User: The target is a phage tail assembly chaperone from Pokkaliibacter.

Target sequence: MTYIHNGQRHSDYSEQYMAEQGIDAETRAAILAQRDYELATLAEQLRTRRNQLLQQADNLINNAIDNGSDPQALRNYRQALRDVPEQEGFPEGVSWPVLPALT

Starting antibody Fv, numbered sequentially along each chain: VH: EVQLVESGGGLVQPGRSLRLSCAASGFDIYYYDMHWARQVPGKGLEWVSGILEYSNNAEYADSVKGRFAMSRDNAKNSLYLEMNSLRTEDTALYYCAKDPQDMGPSSSDKVDVWGQGTTVTVSS VL: DIQMTQSPSSLSASVGDRVTITCRASQSIKHKLSWYQQKPGKAPKLLINSASKLQSGVPPWFSGSGSGTDFTLTISSLQPEDFATYYCQQRYDDIPTFGQGTKVEIK

Computed backbone of the complex, before any changes:
């Protein structure tokens, strides 16, 4: 995530850094509000993707049960999807679980 | 606003059946982990059954597996617990419960919700 | 099923006391432990999720710690409203079992 101030691109949102760049208090507040909006938007996109993958995982688990196959690897995959919000740095830098039938 | 209301409890003889209902309002039950738990008066909580978010499959405690069937009706936003072959040890106050969800945008997504409970008494 | 064992089963304490309740799992549950408070005649209320994450509206004198098999709920300065029964619950597998409970009574 980045912001632009006086034609320069920045990635440091700390109060100290922004003050050192000469960014006034009103502009710093606006920059932080935009960051909060962008983080919320990213989290919503991640939730949408995770929810679609959860529905897919449930279908695959049902198919395994219907076929008499062991669904445990798929249940582990589902749990990893459910744990996505607990990843360090969330909502940034998400590591998506890999479907067990693929590596 | 977010509410769960259990119903359908009563007095039944051993070997008989009952169906409990849990009506939810203020949220869509498909998107949350939903559970049944029970408690004998003056005793501890026991988890009975649950359906995970986005799942159509229920899980059961060993003590009720094969006798109880949990289901969810998304159109009515309601949970059900069909209790068959009831035993005296099934006598309890039965709660339905919603787990919190960390990825939801609403403050109500982050709170557990329990109903008031419905009493089941299994006695000769 | 994963067995959850709480200790002690009950305790007596005075207002202002530091209270410690432990919960042990029969196998590793990583950090997947919840703590609940239940007052007589009321439904349970979630206090702590993921071993240490305090829920919104829960007083700051509650804290949780631990991972693996051994977990602790701490009430740093017991208040009159904190006399209740406390339950741990593992959330590690699809059968989230409760501990047997710990009753905290006024001394």
């Amino acid at each position: 995530m980045t912001y632009i101030h006086n034609g320069q691109r920045h990635s440091d949102y700390s109060e100290q850094y922004m003050a050192e760049q000469g960014i006034d208090a009103e502009t710093r507040a606006a920059i932080l509000a935009q960051r909060d909006y962008e983080l919320a938007t990213l989290a919503e996109q991640l939730r949408t993707r995770r929810n679609q993958l959860l529905q897919q995982a449930d279908n695959l688990i049902n198919n395994a049960i219907d076929n008499g196959s062991d669904p445990q690897a798929l249940r582990n995959y589902r749990q990893a999807l459910r744990d996505v919000p607990e990843q360090e740095g969330f909502p940034e830098g998400v590591s998506w679980p890999v479907l067990p039938a693929l590596t | 606003e977010v509410q769960l209301v259990e119903s359908g409890g009563g007095l039944v003889q051993p070997g008989r059946s009952l169906r409990l209902s849990c009506a939810a309002s203020g949220f869509d039950i498909y998107y949350y982990d939903m559970h049944w738990a029970r408690q004998v008066p003056g005793k501890g909580l026991e988890w009975v059954s649950g359906i995970l978010e986005y799942s159509n499959n229920a899980e059961y405690a060993d003590s009720v597996k094969g006798r109880f069937a949990m289901s969810r009706d998304n159109a009515k936003n309601s949970l059900y617990l069909e209790m068959n072959s009831l035993r005296t040890e099934d006598t309890a106050l039965y709660y339905c419960a919603k787990d919190p969800q960390d990825m939801g945008p609403s403050s109500s997504d982050k709170v557990d919700v329990w109903g008031q409970g419905t009493t089941v008494t299994v006695s000769s | 099923d994963i067995q959850m064992t709480q200790s002690p089963s009950s305790l007596s304490a005075s207002v202002g006391d530091r209270v410690t309740i432990t919960c042990r799992a029969s196998q590793s549950i990583k950090h997947k432990l919840s703590w609940y408070q239940q007052k007589p005649g009321k439904a349970p209320k979630l206090l702590i999720n993921s071993a240490s994450k305090l829920q919104s509206g829960v007083p700051p004198w509650f804290s949780g710690s631990g991972s693996g098999t051994d977990f602790t709920l701490t009430i740093s300065s017991l208040q009159p409203e904190d006399f209740a029964t406390y339950y741990c619950q593992q959330r590690y597998d699809d059968i989230p079992t409760f501990g047997q409970g710990t009753k905290v009574e006024i001394k």

All structures and outcomes here come from computation, not from measurement.

What happens with heavy-chain Asp102 to Tyr and light-chain Ser50 to Arg?

Reply: The variant comes out ahead in the prediction, and both edits are kept. Asp102, in CDR-H3, rests against target Pro85 but puts its negative charge near target Glu86. Tyrosine only grazes Pro85 and removes that charge. In CDR-L2, arginine lies against Glu86, which serine hardly reaches. Both edits plausibly suit this acidic spot, though their shares cannot be separated.

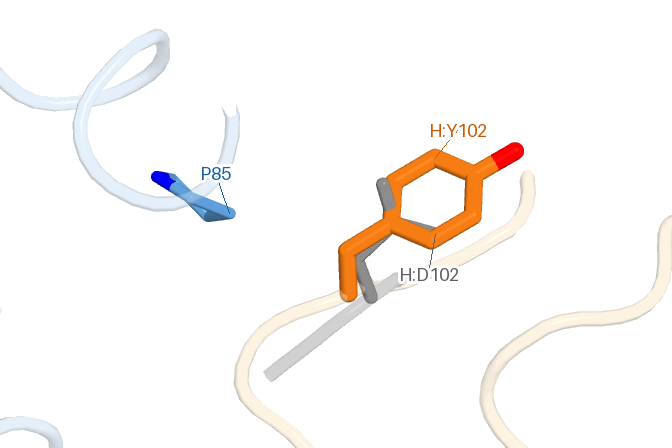
Heavy-chain Asp102 to Tyr beside target Pro85, with the old side chain gray, the new one orange and target residues blue. Throughout, dashed lines are the polar contacts of just the one model drawn; the discussion ignores those that don't recur across predictions.

User: What about heavy-chain Leu52 to Ile and Asn57 to Asp, both in CDR-H2?

Reply: This ranks far worse than the best design so far and is dropped. Leu52 leans on target Arg82, and Asn57 hydrogen-bonds to target Asn62. The variant has no reliably modelled placement, so its contacts are unknown. One possible problem is a new negative charge near target Asp58.

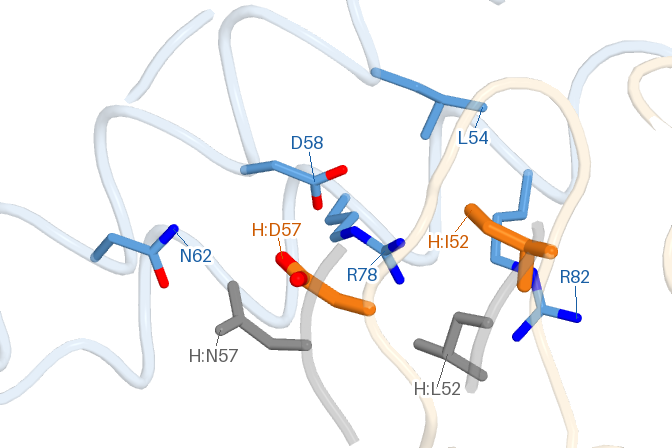
Heavy-chain Leu52 to Ile and Asn57 to Asp, with target Asp58, Asn62 and Arg82.

User: And heavy-chain Asp33 to Glu and Asn56 to Leu, with light-chain Lys32 to Arg?

Reply: Predicted affinity falls, so none is kept. Glu33 preserves the salt bridge to target Arg82, but Leu56 loses a backbone hydrogen bond to target Asp58. In CDR-L1, Lys32 pairs with target Asp83 and Glu86, while arginine holds only Asp83. The antibody also settles differently, suggesting that preserving charge does not guarantee the same fit.

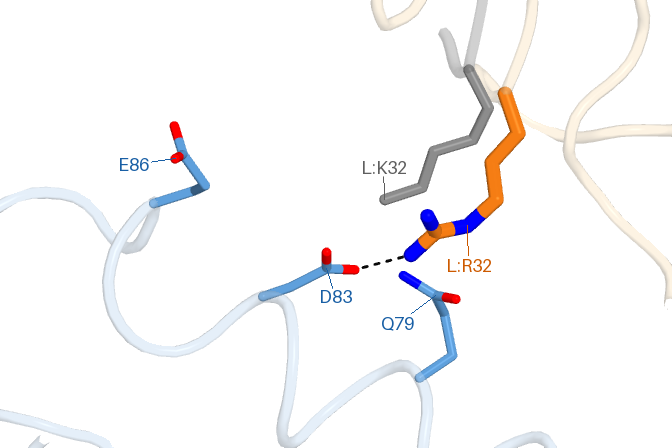
Light-chain Lys32 to Arg, with target Gln79, Asp83 and Glu86.

User: What does heavy-chain Tyr31 to Lys do alone?

Reply: It is expected to help and is carried forward. Neither side chain at this CDR-H1 position touches the target consistently, so direct contacts do not explain the gain. Elsewhere, heavy-chain Tyr30, Asn57 and Tyr102 gain contacts with target Gln55, Asp58 and Glu86, respectively, while heavy-chain Met103 loses some packing.

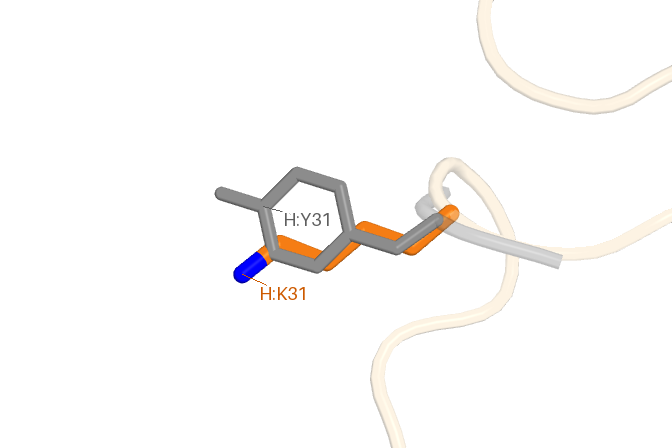
Heavy-chain Tyr31 to Lys, with no target residue near enough to draw.

User: How about heavy-chain Tyr54 to Gln and Asn57 to His, plus light-chain Arg50 to Lys?

Reply: The variant falls far behind in the prediction and is set aside. Beforehand, Tyr54 covers target Asn51, Leu54 and Gln55, Asn57 hydrogen-bonds to target Asp58 and Asn62, and light-chain Arg50 forms a salt bridge with target Glu86. No dependable complex emerges afterward. Losing the broad aromatic ring may matter, but that edit is not isolated.

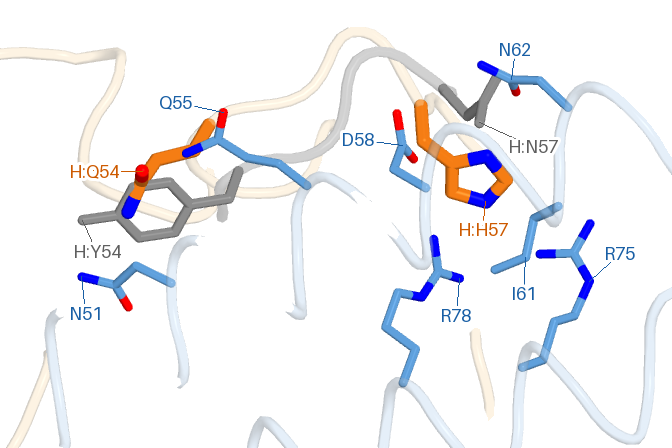
Heavy-chain Tyr54 to Gln and Asn57 to His, overlaid on the earlier pose near target Asn51, Gln55, Asp58 and Asn62.

User: What comes of heavy-chain Leu52 to Asp, Gln101 to Asp and Gly104 to Ser?

Reply: This is predicted to bind more tightly and becomes the best design so far. Asp52 replaces leucine's packing against target Arg82 with a salt bridge. In CDR-H3, Gln101 only brushes target Arg50, whereas Asp101 pairs with target Arg47. Ser104 adds a faint touch on Arg47 where glycine has none.

The antibody repositions: heavy-chain Glu53 trades its salt bridge with target Arg50 for a hydrogen bond to target Asn51, heavy-chain Tyr54 gains hydrogen bonds to target Gln55 and Asp58, and heavy-chain Asp33 releases Arg82. Matching acids to arginines is a likely reason for the gain, though the credit belongs to the set.

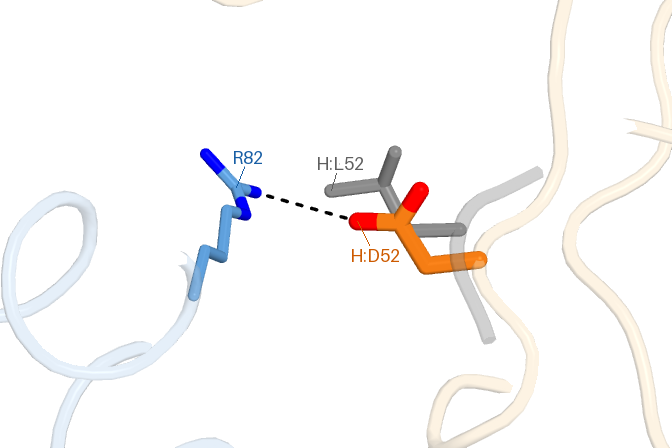
Heavy-chain Leu52 to Asp beside target Arg82, with the old binder laid onto the new pose.

User: What if heavy-chain Asp52 goes to Gly and Asp101 to Leu?

Reply: Predicted affinity falls sharply, and both aspartates stay. Gly52 has no side chain to reach target Arg82, and Leu101 merely skims target Arg47. With those salt bridges gone, the antibody moves and heavy-chain Tyr54 loses contact with target Leu54. This supports a role for the acids, at least as a pair.

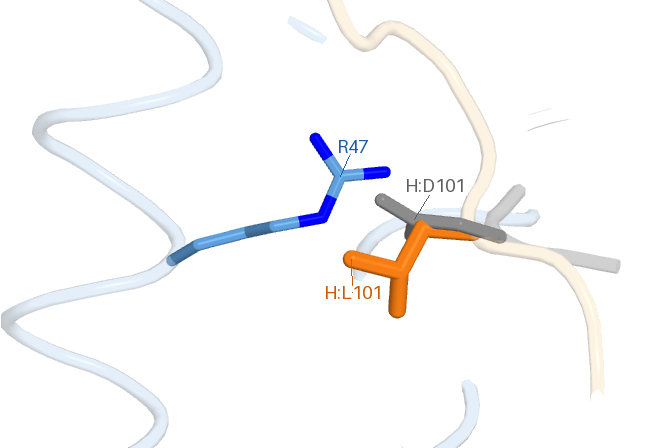
Heavy-chain Asp101 to Leu beside target Arg47.

User: And heavy-chain Asp52 to Phe by itself?

Reply: It ranks worse and is not kept. The ring lies against target Arg78 and Arg82 but cannot replace aspartate's salt bridge. In the altered arrangement, heavy-chain Asp33 regains Arg82, while heavy-chain Tyr54 lifts away from target Leu54 and Gln55. This lone edit suggests that a small acid suits the position better than hydrophobic bulk.

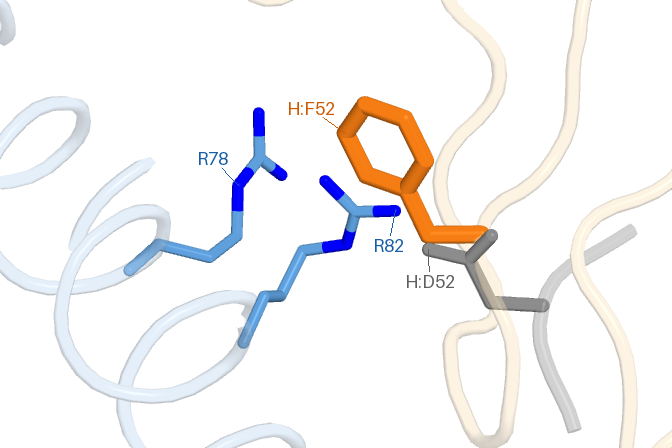
Heavy-chain Asp52 to Phe, with target Arg78 and Arg82.

User: How do heavy-chain Asp52 to Thr and Tyr54 to Phe fare?

Reply: They are expected to hurt greatly and are dropped. Thr52 touches target Arg82 without a salt bridge. Phe54, lacking the hydroxyl, still meets target Asn51 and Leu54 but loses tyrosine's packing and hydrogen bonds with target Gln55 and Asp58. New salt bridges from heavy-chain Glu53 to target Arg47 and Arg50 apparently do not compensate.

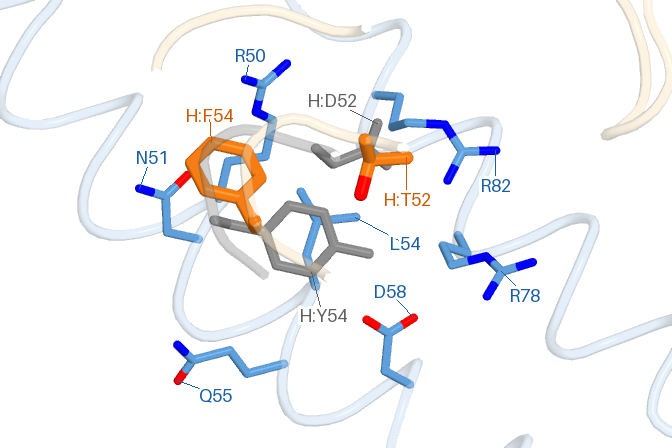
Heavy-chain Asp52 to Thr and Tyr54 to Phe, with target Asn51, Leu54, Gln55, Asp58 and Arg82.

User: What about heavy-chain Glu53 to Tyr, Tyr102 to Lys and Pro105 to Asp?

Reply: The variant ranks far worse and is discarded. In the best design so far, Glu53 hydrogen-bonds to target Asn51, Tyr102 lightly touches target Pro85 and Phe90, and Pro105 sits against target Ala40. The new complex is too uncertain to read, but placing charges beside those nonpolar residues could be costly.

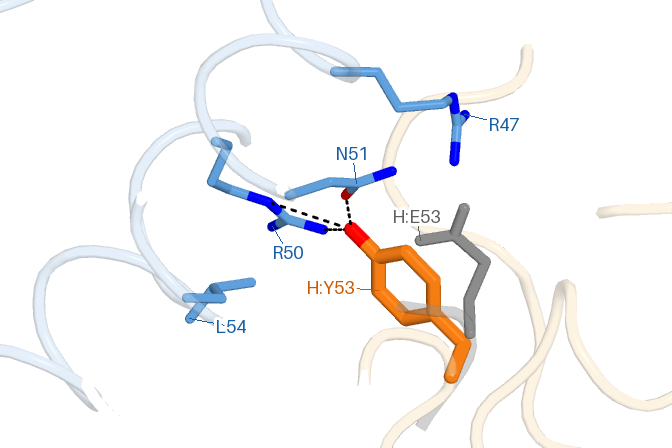
Heavy-chain Glu53 to Tyr, with target Arg47, Arg50, Asn51 and Leu54.

User: And heavy-chain Glu53 to Leu, with light-chain Lys32 to Phe and Tyr92 to Leu?

Reply: Much weaker binding is predicted, so these are dropped. Leucine cannot make Glu53's side-chain hydrogen bond to target Asn51, nor can phenylalanine make Lys32's salt bridges to target Asp83 and Glu86. Tyr92, in CDR-L3, only grazes target Gln79. Lost polar pairing is a plausible cause, though there is no trustworthy structure to confirm it.

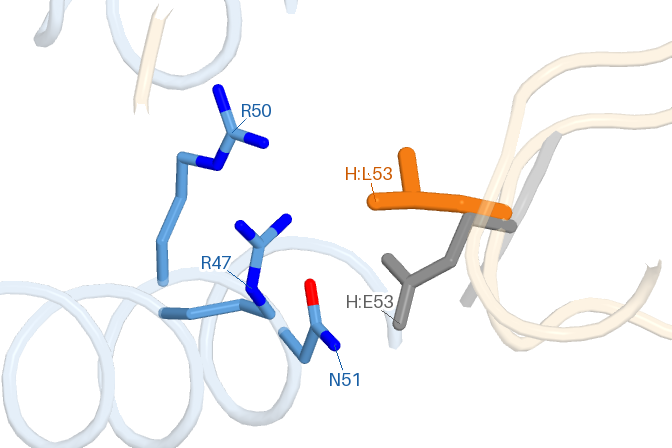
Heavy-chain Glu53 to Leu, overlaid on the earlier pose near target Arg47, Arg50 and Asn51.

User: What is the effect of heavy-chain Tyr54 to Phe, Met103 to Leu and Ser104 to Ala?

Reply: They come out far behind in the prediction and are not kept. Met103 nestles among target Leu46, Arg47, Arg50, Pro85 and Phe90, where branched leucine may fit less well than flexible methionine. The other edits remove hydroxyls from Tyr54, by target Asp58, and Ser104, by target Arg47. The variant's placement is unresolved, leaving the cause open.

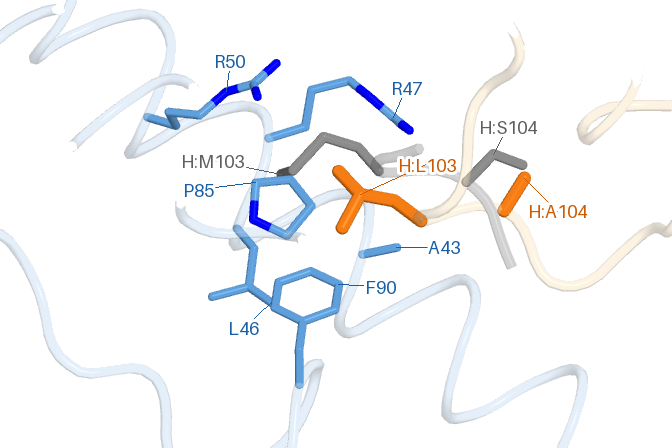
Heavy-chain Met103 to Leu and Ser104 to Ala, with target Leu46, Arg47, Arg50, Pro85 and Phe90.

User: How about heavy-chain Ser55 to Gly and light-chain Asp94 to Glu?

Reply: Predicted affinity drops steeply, and neither is kept. Gly55 loses serine's slight touch on target Asp58. Asp94, in CDR-L3, forms salt bridges with target Arg75, Arg78 and Arg82, yet glutamate makes no lasting contact despite its matching charge. The longer side chain may fit poorly, or glycine may loosen CDR-H2.

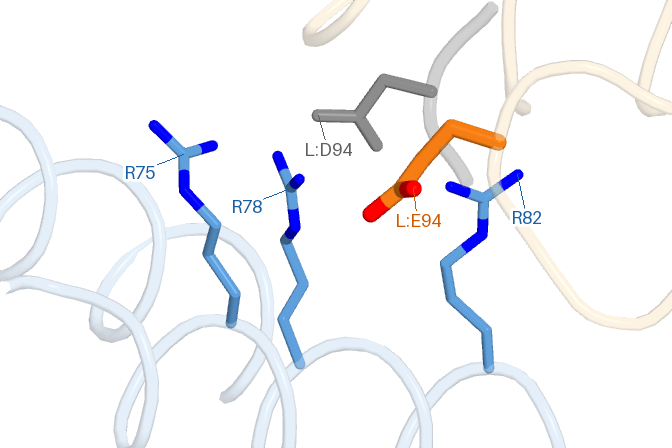
Light-chain Asp94 to Glu, with target Arg75, Arg78 and Arg82.

User: What happens with heavy-chain Asp101 to Phe, plus light-chain Arg50 to Asp and Tyr92 to Phe?

Reply: This ranks far worse and is set aside, with no credible binding arrangement to inspect. Phe101 cannot keep aspartate's salt bridge to target Arg47, and light-chain Asp50 puts an acid where arginine lies against target Glu86. Both seem likelier causes than altering Tyr92, which scarcely meets target Gln79.

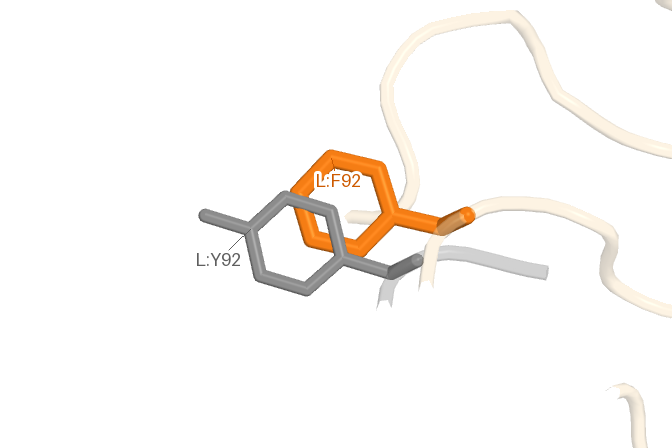
Light-chain Tyr92 to Phe, with no target residue near enough to draw.

User: And heavy-chain Tyr102 to Trp with Pro105 to Val?

Reply: Predicted affinity rises, and this becomes the best design so far. Tyr102 only brushes target Pro85 and Phe90, while the larger tryptophan rests against Pro85. Val105 keeps proline's contact with target Ala40 and adds target Leu39 and Pro91. Together they probably cover this nonpolar patch more fully.

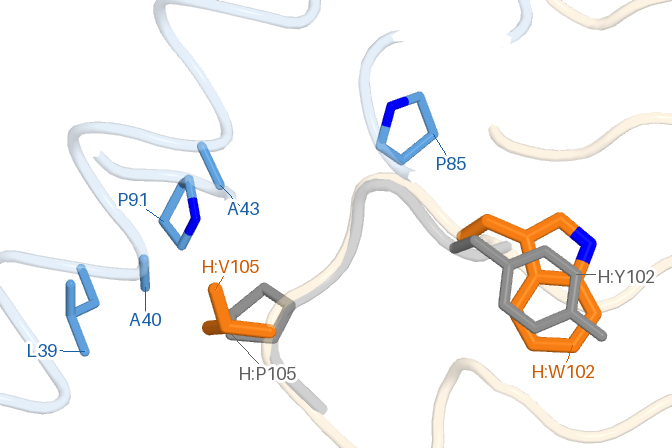
Heavy-chain Tyr102 to Trp and Pro105 to Val, with target Leu39, Ala40, Pro85 and Pro91.

User: What about heavy-chain Val105 to Thr and light-chain Asp94 to Thr?

Reply: The prediction is essentially unchanged, so the best design so far stays. Thr105, shaped much like valine, keeps the contacts with target Leu39, Ala40 and Pro91. Thr94 gives up salt bridges to target Arg78 and Arg82 and only grazes Arg78. Unless the edits offset each other, those bridges matter little here, so their loss alone may not explain the Glu94 variant's result.

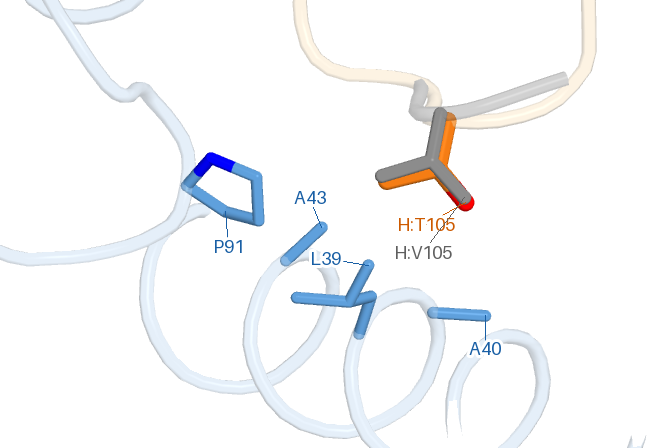
Heavy-chain Val105 to Thr, with target Leu39, Ala40, Ala43 and Pro91.

User: How do heavy-chain Tyr54 to Asn and Asp101 to Glu, with light-chain Tyr92 to Asn, turn out?

Reply: The variant is predicted to bind far more weakly and is dropped. Asn54 retains only target Asn51, losing target Leu54, Gln55 and Asp58. Glu101 keeps the salt bridge to target Arg47, and Asn92, like tyrosine, just brushes target Gln79. The antibody reorients, costing heavy-chain Trp102 and Met103 some packing. The missing Tyr54 ring is the likeliest cause, though it is not isolated.

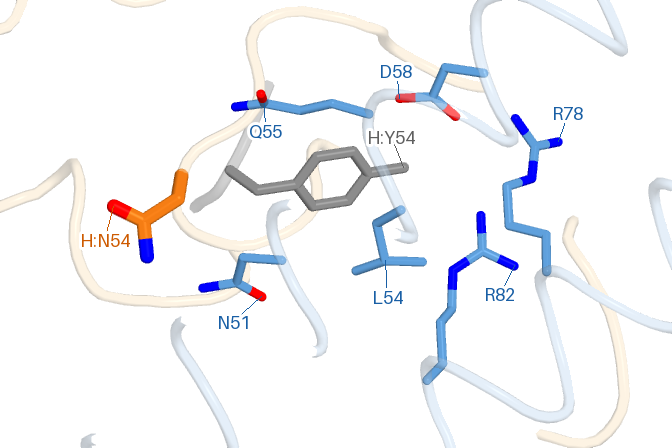
Heavy-chain Tyr54 to Asn, with target Asn51, Leu54, Gln55 and Asp58.

User: Which design is best overall?

Reply: The one carrying heavy-chain Lys31, Asp52, Asp101, Trp102, Ser104 and Val105, with light-chain Arg50. It ranks far better than the start, and its interface is predicted with confidence.

Final sequences: VH: EVQLVESGGGLVQPGRSLRLSCAASGFDIYKYDMHWARQVPGKGLEWVSGIDEYSNNAEYADSVKGRFAMSRDNAKNSLYLEMNSLRTEDTALYYCAKDPDWMSVSSSDKVDVWGQGTTVTVSS VL: DIQMTQSPSSLSASVGDRVTITCRASQSIKHKLSWYQQKPGKAPKLLINRASKLQSGVPPWFSGSGSGTDFTLTISSLQPEDFATYYCQQRYDDIPTFGQGTKVEIK

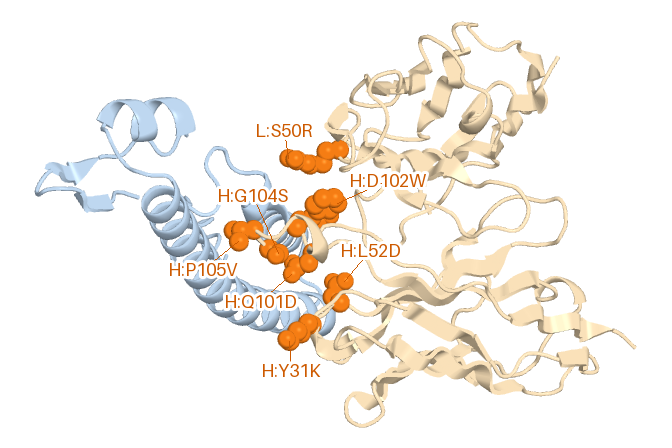
The whole final complex, with the target pale blue, the binder pale orange and side chains that differ from the start as orange spheres.

User: What does this target want from a binder?

Reply: The predictions favor complementary charges around close packing. Heavy-chain Asp52 and Asp101 pair with target Arg82 and Arg47, while light-chain Lys32 and Arg50 face the acidic patch of target Asp83 and Glu86. Light-chain Asp94 also meets target arginines but appears more replaceable.

In heavy-chain CDR-H2, they favor Glu53 hydrogen-bonding to target Asn51, and Tyr54 supplying both a ring and hydrogen bonds along target Asn51 to Asp58. In CDR-H3, they favor a large aromatic at 102 against target Pro85, flexible Met103 between target Leu46 and Phe90, and a compact branched residue at 105 by target Leu39, Ala40 and Pro91.

They argue against acids near target Glu86, removing the charge at heavy-chain 52 or 101, replacing heavy-chain Tyr54, and assuming that similar side chains are interchangeable. Most of these preferences rest on combined edits, so the overall pattern is firmer than any single position's share.